User: The target is the ArnR1-like winged helix-turn-helix domain-containing protein.

Target sequence: MVLNSSQKLIVYALSEFYNSLNQPLTEKPVHVRTSKITFIELLETAMIISAHKRALYKNIEFLEQQKYITYRNHMIAFTAKGLKELAKINKEIECYHALKQYFQTIEKPKRKLQTVMRE

Starting antibody Fv, numbered sequentially along each chain: VH: QVQLVQSGGGLVQPGGSLRVSCAASGFNLGEYHMDWVRQAPGKGFEWVGRSNTESLGFTTEYAASVRGRFTISRHTSEDLLYLELNTVKTEDTAVYFCARWDEGVVWPGGIEPPKNIWGQGTMVTVSS VL: DIQMTQSPSSVSASVGDRVIITCRASQGIDDELAWYQQKPGRAPRLLIYDASNLYSGVPSRFSGRGSGTEFTLTINSLQPEDFATYYCQQDYTTALTFGGGTKVEIK

Predicted complex (target, then binder):
């Protein structure tokens, strides 16, 4: 199964949200969880993935149906399948980041290209 | 204690109907996808169908071999899962199991590994 | 549907033997394969999940390997309680499918 762009962004957003929630105001991380409703409201407010709440609900339902995410006591969590998909997404992001860094270090094509091609 | 206890089943004639029940205890039935799986005498297993979670509206999916003839439903206030077998054929003769498929849950700071739970099985015999 | 081909269909073995059971998927299923043990008249018991992870309470003489399309279950030093039928099962798709089973019998 291949996720569409919105679904990948939702998977990534859940990961980043949990990472931010567990950054401590103290030295120890706080293991905070979020509900489906809270997560959807955050996504809607940000307007990064979709401006329409119905589309967000449909994509999150698809992720649950395909077992990328699940709920326990109304709190949204990744499954092992969801984490495998997140790893693929992160690898894609790393690839784009590496390309951006590569071309940011290139100056005039003659000398810098020869140096980079040597590697 | 977390468990699934089945009831129902028995002898039914071809073309007839019956219902197998699965009672959950020790967990919230609505949070889990629930499956029916069958095993014909002396043979392996065949997936029958799934009831999805409450968050998905308890939508159902079926194997092609039973689609249109079998119905999976829930009574979540009673923690009950049902399989209704209609228009049965002799090839439907099997032990029917309900199962909870736990995908494993990953939280910040912890992993809850998979915990699969099966009912004890209920024999359905289709014979004239 | 994903076809799961399991071999051998049966094996005769003695206590202490090493038993290897193979499962082949008709398409790639990553590591989304489970191994079950079933004794007559009983529900199956989960042994291995995600191809190689030992389920809680399962003895360490059981191990699983593989990914993609080829998977194995190994029983090191077979014990009397290990005489049973073993099944692989994929959950890569919603339509779950099972191997045909391997009966491990006393020689």
């Amino acid at each position: 199964m291949v996720l569409n762009s919105s679904q990948k962004l939702i998977v990534y957003a859940l990961s980043e949200f949990y990472n931010s929630l567990n950054q401590p105001l103290t030295e120890k991380p706080v293991h905070v969880r979020t509900s489906k409703i809270t997560f959807i409201e955050l996504l809607e407010t940000a307007m990064i993935i979709s401006a329409h709440k119905r589309a967000l609900y449909k994509n999150i339902e698809f992720l649950e149906q395909q077992k990328y995410i699940t709920y326990r006591n109304h709190m949204i969590a990744f499954t092992a399948k969801g984490l495998k998909e997140l790893a693929k997404i992160n690898k894609e992001i790393e690839c784009y980041h590496a390309l951006k860094q590569y071309f940011q270090t290139i100056e005039k094509p003659k000398r810098k290209l020869q140096t980079v091609m040597r590697e | 204690q977390v468990q699934l206890v089945q009831s129902g089943g028995g002898l039914v004639q071809p073309g007839g109907s019956l219902r197998v029940s699965c009672a959950a205890s020790g967990f919230n039935l609505g949070e889990y996808h629930m499956d029916w799986v069958r095993q014909a005498p002396g043979k392996g297993f065949e997936w029958v169908g799934r009831s999805n979670t409450e968050s998905l509206g308890f939508t159902t999916e079926y194997a092609a071999s039973v689609r249109g003839r079998f119905t999976i439903s829930r009574h979540t206030s009673e923690d009950l899962l049902y399989l209704e077998l209609n228009t049965v054929k002799t090839e439907d003769t099997a032990v029917y199991f309900c199962a909870r498929w736990d995908e494993g849950v990953v939280w910040p700071g912890g992993i809850e590994p998979p915990k699969n739970i099966w009912g004890q099985g209920t024999m359905v015999t289709v014979s004239s | 549907d994903i076809q799961m081909t399991q071999s051998p269909s049966s094996v005769s073995a003695s206590v202490g033997d090493r038993v290897i059971i193979t499962c082949r998927a008709s398409q790639g299923i990553d590591d989304e394969l489970a191994w079950y043990q079933q004794k007559p008249g009983r529900a199956p018991r989960l042994l291995i999940y995600d191809a190689s992870n030992l389920y809680s309470g399962v003895p360490s003489r059981f191990s699983g390997r593989g990914s993609g399309t080829e998977f194995t279950l190994t029983i090191n030093s077979l014990q009397p309680e290990d005489f049973a039928t073993y099944y692989c099962q994929q959950d890569y798709t919603t339509a779950l499918t099972f191997g045909g089973g391997t009966k491990v019998e006393i020689k």

Model: All structures and binding outcomes here are computational estimates, and none has been measured.

User: Round one makes heavy-chain Thr53Ala and light-chain Asp31Leu. Thr53 hydrogen-bonds to target Glu64, and Asp31 forms a salt bridge with target Lys84. Is this a predicted improvement in binding?

Model: No, a regression, so the starting design stays the reference. Ala53 has no steady contact, and Leu31 only grazes Lys84. Heavy-chain Glu31 and Tyr32 also lose their hold on target Arg72. New salt bridges elsewhere apparently cannot compensate.

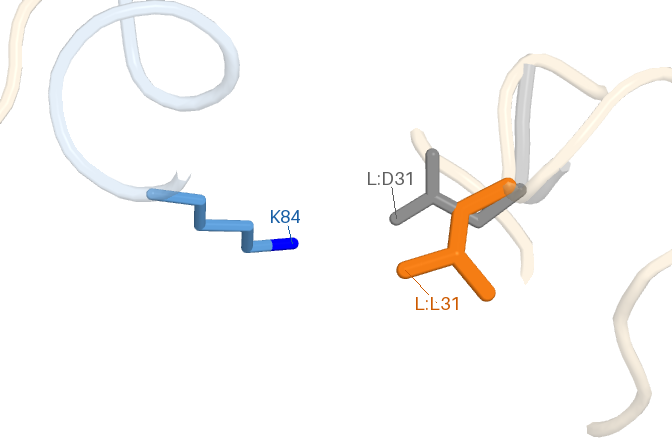
Light-chain Asp31Leu near target Lys84, with the old binder laid onto the new pose; in close-ups, old side chains are gray, new ones orange and target residues blue. The close-ups each come from a single predicted structure, whose polar contacts are dashed; only those that persist from model to model count as bonds in the text.

User: Assume heavy-chain Gly110Glu and light-chain Glu32Asp are introduced. Gly110 has no steady contact, and Glu32 brushes target Lys81 and Lys84. Is binding predicted to drop?

Model: No, it is predicted to rise, and this becomes the reference. Glu110 lightly touches target Arg33, while Asp32 brushes just Lys81. Placing an acid near arginine may help, though such faint contacts explain little.

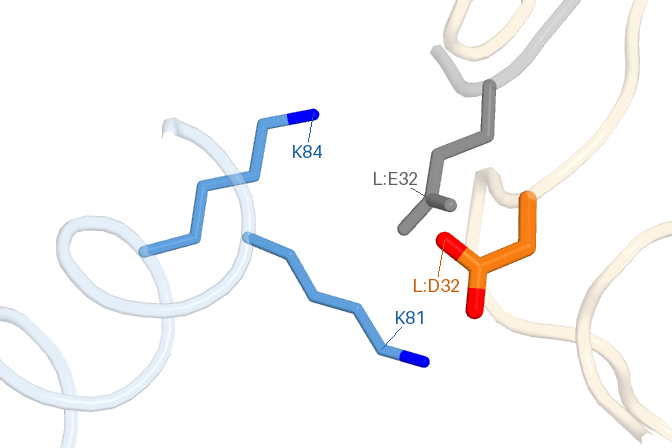
Light-chain Glu32Asp with target Lys81 and Lys84.

User: Heavy-chain Asp102 pairs with target Arg72, Glu103 rests against target Lys67 and Thr79, and Glu110 grazes Arg33. Would heavy-chain Asp102Glu/Glu103Asp/Glu110Leu make the binder better?

Model: Probably not; it looks far worse in the prediction. Glu102 keeps the salt bridge, but the shorter Asp103 only skims Lys67 and Thr79 through Lys81, and Leu110 lies against Arg72. Lost reach at 103 and lost charge at 110 are both plausible causes.

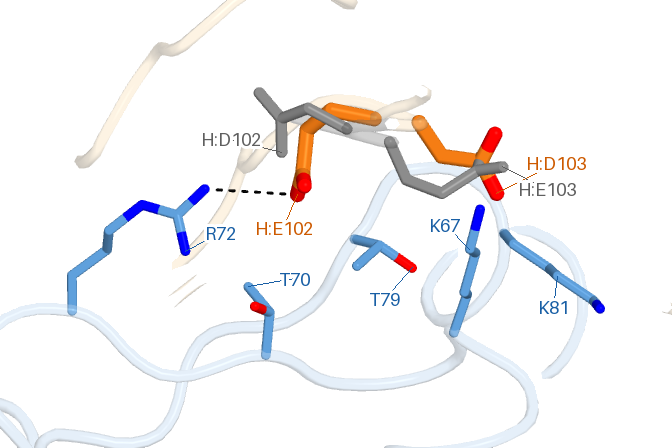
Heavy-chain Asp102Glu/Glu103Asp with target Lys67, Arg72 and Thr79.

User: Heavy-chain His33 sits against target Lys67, and light-chain Asp32 brushes Lys81. Do heavy-chain His33Phe and light-chain Asp32Gly make the modelled association less stable?

Model: No, it becomes more stable, and both substitutions enter the reference. Phe33 contacts target Glu64 as well as Lys67, while Gly32 has no steady partner. The phenyl ring may suit the nonpolar stems of those charged side chains, although neither substitution is tested alone.

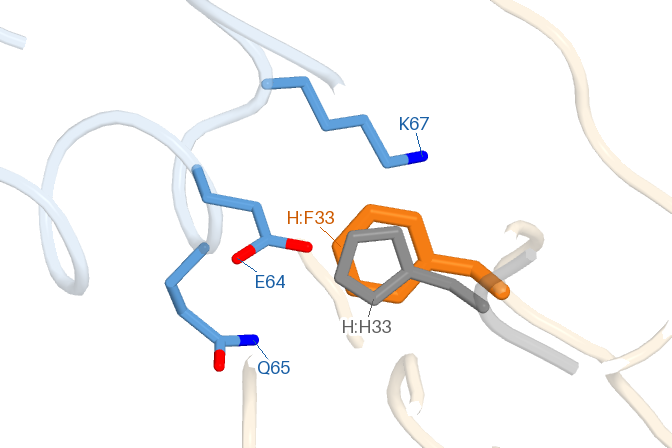
Heavy-chain His33Phe with target Glu64, Gln65 and Lys67.

User: Next is heavy-chain Glu31Lys/Gly104Tyr/Val106Gln. Glu31 touches target Arg72 and hydrogen-bonds to the Asn73 backbone. Gly104 skims target Thr70, Phe78 and Thr79. Val106 shares a backbone hydrogen bond with Phe78 and contacts Thr79 and target Leu83. Does this enhance predicted binding?

Model: No, it reduces it sharply. No reliable pose emerges, so the new contacts are unknown. Lysine could repel Arg72, tyrosine could crowd the loop, and glutamine could be too polar beside Leu83.

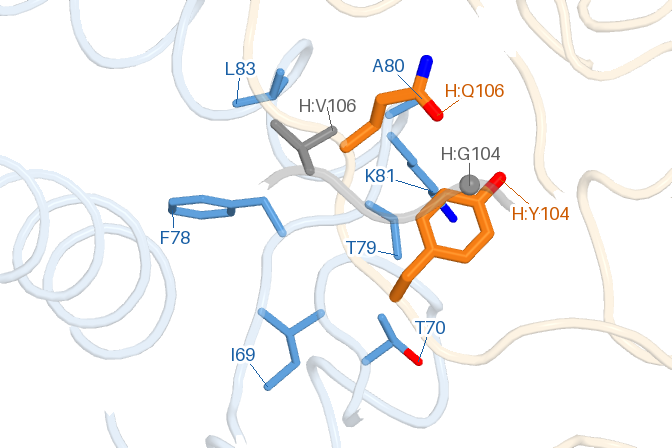
Heavy-chain Gly104Tyr/Val106Gln laid onto the earlier pose, near target Thr70, Phe78, Thr79 and Leu83.

User: Consider heavy-chain Val106Ile with light-chain Asp31Pro. Val106 holds the Phe78 backbone and touches Thr79 and Leu83, while Asp31 pairs with Lys84. Is this expected to bind better or worse than the reference?

Model: Much worse, and the model cannot place the antibody with confidence. Proline removes the charge facing Lys84 and constrains the backbone. Isoleucine is only slightly larger than valine, but the site may have little spare room.

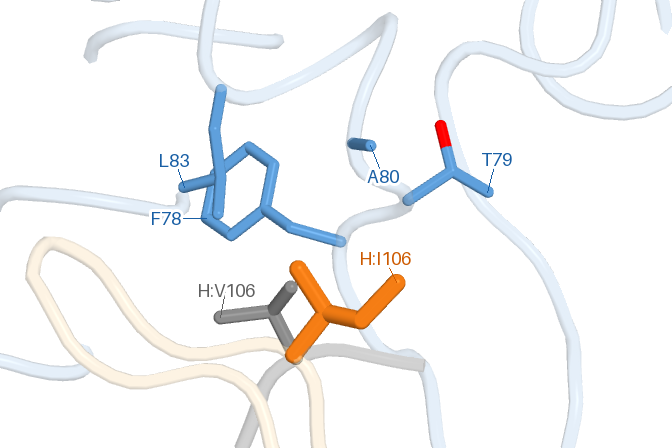
Heavy-chain Val106Ile with target Phe78, Thr79, Ala80 and Leu83.

User: Heavy-chain Leu56 nestles against target Glu61, Glu64 and Gln65, and heavy-chain Gly109 grazes target His31. Does Leu56Phe/Gly109Leu improve predicted binding?

Model: No, it is a large regression, with no trustworthy docking. A rigid ring may fit that helical surface less well than leucine, or the CDR-H3 loop may need glycine's flexibility at 109.

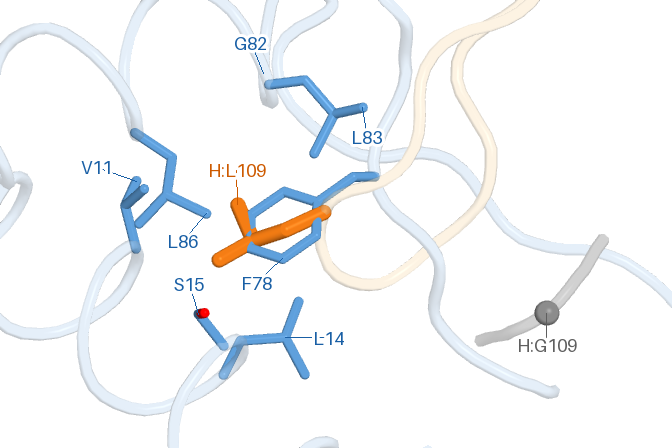
Heavy-chain Gly109Leu laid onto the earlier pose, near target Leu14, Phe78, Leu83 and Leu86.

User: Suppose heavy-chain Ser55Ile comes with light-chain Asp31Tyr. Ser55 hydrogen-bonds to Glu64 and touches target Tyr71; Asp31 pairs with Lys84. Is binding predicted to drop?

Model: Yes, steeply, and the pose becomes uncertain. Isoleucine has no hydroxyl for Glu64, and tyrosine has no charge for Lys84. Both positions probably prefer their small polar residues.

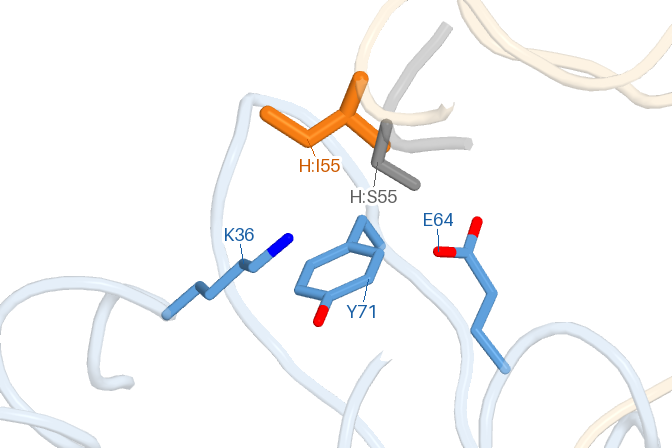
Heavy-chain Ser55Ile laid onto the earlier pose, near target Lys36, Glu64 and Tyr71.

User: Heavy-chain Phe33 contacts Glu64 and Lys67, Gly104 skims Thr70, Phe78 and Thr79, and light-chain Gly32 has no steady contact. Would heavy-chain Phe33Trp/Gly104Pro with light-chain Gly32Asp make a better binder?

Model: Probably not; the prediction looks far worse. Trp33 keeps Glu64 but loses Lys67, and Pro104 grazes target Phe78, Thr79 and Ala80. Asp32 gains a salt bridge to Lys81, and heavy-chain Glu31 a hydrogen bond to the target His74 backbone. The larger ring or a stiffened loop may outweigh those gains.

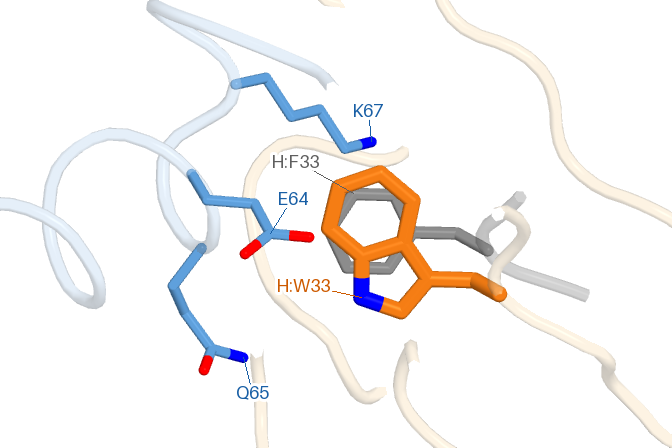
Heavy-chain Phe33Trp with target Glu64, Gln65 and Lys67.

User: Heavy-chain Thr53 hydrogen-bonds to Glu64, whereas light-chain Asp50 has no steady partner. Do heavy-chain Thr53Ala and light-chain Asp50Ser destabilize the predicted association?

Model: Yes, it becomes much less stable. Ala53 hardly reaches Glu64, and Ser50 makes no steady contact. Both variants with Ala53 lose the hydrogen bond and fare worse, suggesting the hydroxyl matters. Removing an acid near a lysine-rich surface could add to the cost.

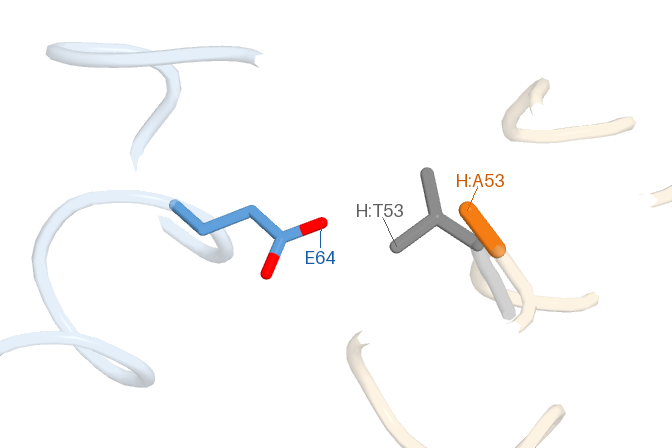
Heavy-chain Thr53Ala with target Glu64.

User: Now take heavy-chain Asn52Gly/Leu56Tyr with light-chain Tyr92Phe. Asn52 brushes Gln65, Leu56 lies against target Glu61, Glu64 and Gln65, and Tyr92 hydrogen-bonds to the target Met1 backbone. Is modelled binding enhanced?

Model: No, it is greatly reduced, leaving no dependable pose. An aromatic residue at 56 is again suspect, but glycine may also loosen CDR-H2, and Phe92 lacks tyrosine's hydroxyl.

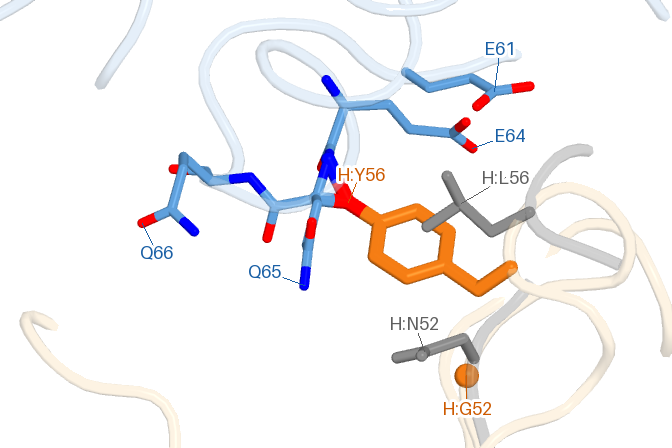
Heavy-chain Asn52Gly/Leu56Tyr with target Glu61, Glu64, Gln65 and Gln66.

User: Heavy-chain Leu56 has those same partners, and heavy-chain Val105 touches target Arg72 and Ala77. Would Leu56Tyr/Val105Ile be predicted to bind better or worse than the reference?

Model: Far worse, again without a convincing placement. Tyr56 now accompanies a chemically mild substitution, which strengthens the suspicion against it, though crowding by Ile105 remains possible.

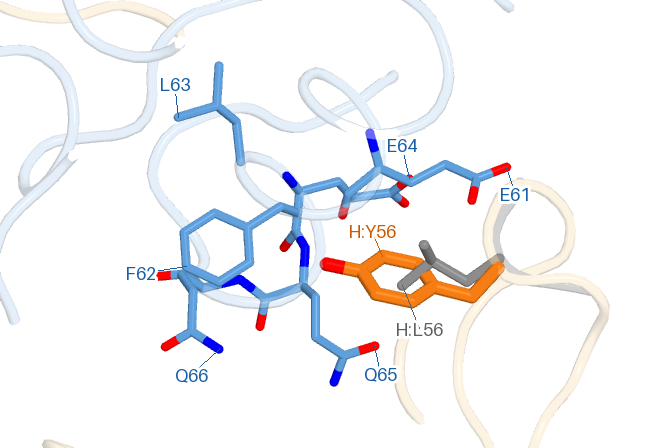
Heavy-chain Leu56Tyr laid onto the earlier pose, beside target Glu61 through Gln66.

User: What about heavy-chain Trp101Gln with light-chain Gly32Asp/Tyr55His? None of the old residues contacts the target steadily. Is this a predicted improvement?

Model: Yes, an improvement, and all three join the reference. Gln101 lightly touches Lys67, Asp32 brushes Lys81, and His55 has no steady contact. These contacts do not explain the gain. Replacing the bulky tryptophan might let CDR-H3 settle differently, but the credit cannot be divided.

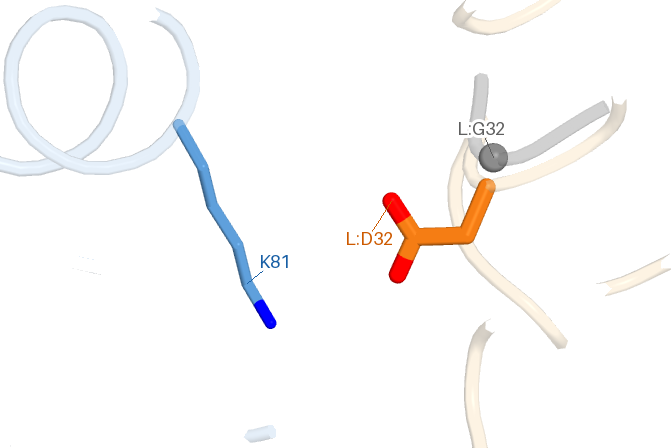
Light-chain Gly32Asp with target Lys81.

User: Heavy-chain Phe33 now touches Glu64, Gln65 and Lys67, while heavy-chain Arg50 sits close to the similarly charged Lys67. With Phe33Trp/Arg50Lys, is binding predicted to drop?

Model: Yes, by a wide margin. Trp33 contacts Glu64, Lys67 and Thr70 but leaves Gln65, and Lys50 keeps the positive charge beside Lys67. Both variants with Trp33 fare badly, so its ring may be too large, although neither isolates it.

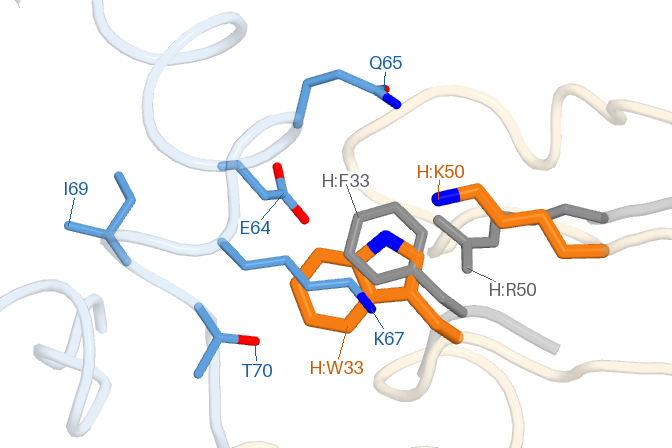
Heavy-chain Phe33Trp/Arg50Lys with target Glu64, Gln65, Lys67 and Thr70.

User: Heavy-chain Tyr32 lies against Arg72 and hydrogen-bonds to it. Heavy-chain Val106 bonds to the Phe78 backbone and contacts Phe78 and Leu83. Would Tyr32Phe/Val106Ile make the binder better?

Model: Probably not; the modelled complex looks far worse, and its pose shifts. Phe32 only grazes Arg72, and Ile106 ends up brushing target Pro29 and His31. Heavy-chain Glu103 abandons Lys67 and takes over the Arg72 salt bridge from Asp102. The tyrosine hydroxyl and valine's close fit may both help keep the loops in register.

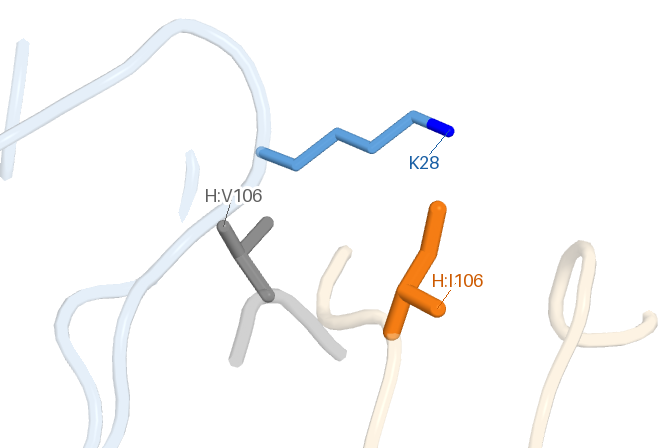
Heavy-chain Val106Ile near target Lys28, with the old binder laid onto the new pose.

User: Heavy-chain Leu56 rests on target Glu61, Glu64 and Gln65, and light-chain Thr94 skims Gln65. Do heavy-chain Leu56Tyr and light-chain Thr94Asp make the computed association less stable?

Model: Yes, far less stable, and the binding mode is unresolved. Asp94 might be unwelcome near these target glutamates. Still, every variant with an aromatic residue at 56 loses a reliable pose, whatever accompanies it, which points to poor fit there.

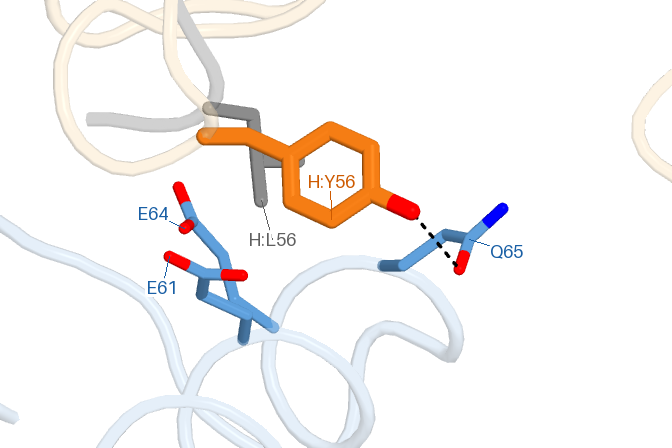
Heavy-chain Leu56Tyr with target Glu61, Glu64 and Gln65.

User: Heavy-chain Tyr32 holds Arg72, Pro108 sits against target Tyr18 and Asn22, and light-chain Tyr92 hydrogen-bonds to the Met1 backbone. Does heavy-chain Tyr32Asp/Pro108His with light-chain Tyr92Met enhance predicted binding?

Model: No, it reduces it greatly. Asp32 scarcely touches Arg72, so an opposite charge seems no replacement for tyrosine's ring and reach. His108 keeps Asn22 but loses Tyr18, and Met92 merely brushes target Met1 and Gln66. New hydrogen bonds to the target His74 backbone and Lys36 apparently do not make up the loss.

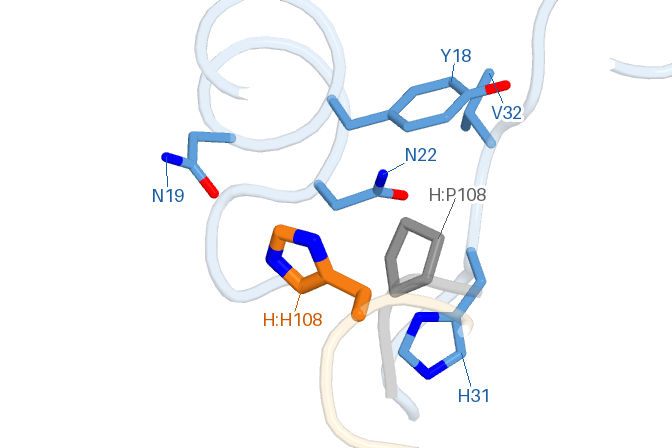
Heavy-chain Pro108His with target Tyr18, Asn22 and His31.

User: Which design is best overall, and what does this target want?

Model: The best is the reference from round thirteen, carrying heavy-chain His33Phe/Trp101Gln/Gly110Glu and light-chain Glu32Asp/Tyr55His. It has a confidently modelled interface and is predicted to bind far better than the start.

Final sequence: VH: QVQLVQSGGGLVQPGGSLRVSCAASGFNLGEYFMDWVRQAPGKGFEWVGRSNTESLGFTTEYAASVRGRFTISRHTSEDLLYLELNTVKTEDTAVYFCARQDEGVVWPGEIEPPKNIWGQGTMVTVSS VL: DIQMTQSPSSVSASVGDRVIITCRASQGIDDDLAWYQQKPGRAPRLLIYDASNLHSGVPSRFSGRGSGTEFTLTINSLQPEDFATYYCQQDYTTALTFGGGTKVEIK

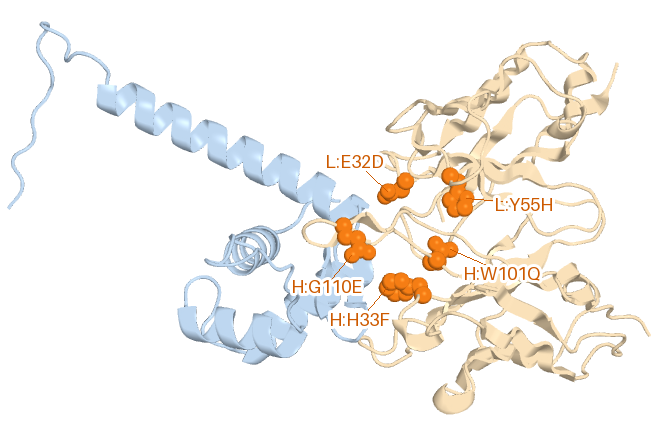
The whole final complex, with the target pale blue, the binder pale orange and side chains that differ from the start as orange spheres.

The predictions favor acids facing the target's basic residues. Heavy-chain Glu31 and Asp102 pair with Arg72, Glu103 with Lys67, and Glu110 with Arg33, while light-chain Asp31 and Asp50 pair with Lys84.

They also favor a compact nonpolar CDR-H3 tip. Heavy-chain Val105 touches target Thr70 and Arg72, Val106 joins the Phe78 strand through its backbone, and Pro108 meets Tyr18 and Asn22. Heavy-chain Trp107, never varied, spreads across target Arg33, Arg72 and Met75 through Ala77.

Around target Glu64 and Gln65, the preferred heavy-chain residues are hydroxyl-bearing Thr53 and Ser55, aliphatic Leu56, and Phe33. Heavy-chain Tyr32 and light-chain Tyr92 supply hydrogen bonds to target Arg72 and Met1, respectively.

Since substitutions always come in groups, the cautions are inferences. The predictions argue against removing those acids or hydroxyls, replacing heavy-chain Gly104, or putting aromatics at heavy-chain 56, tryptophan at 33, or larger side chains at 106.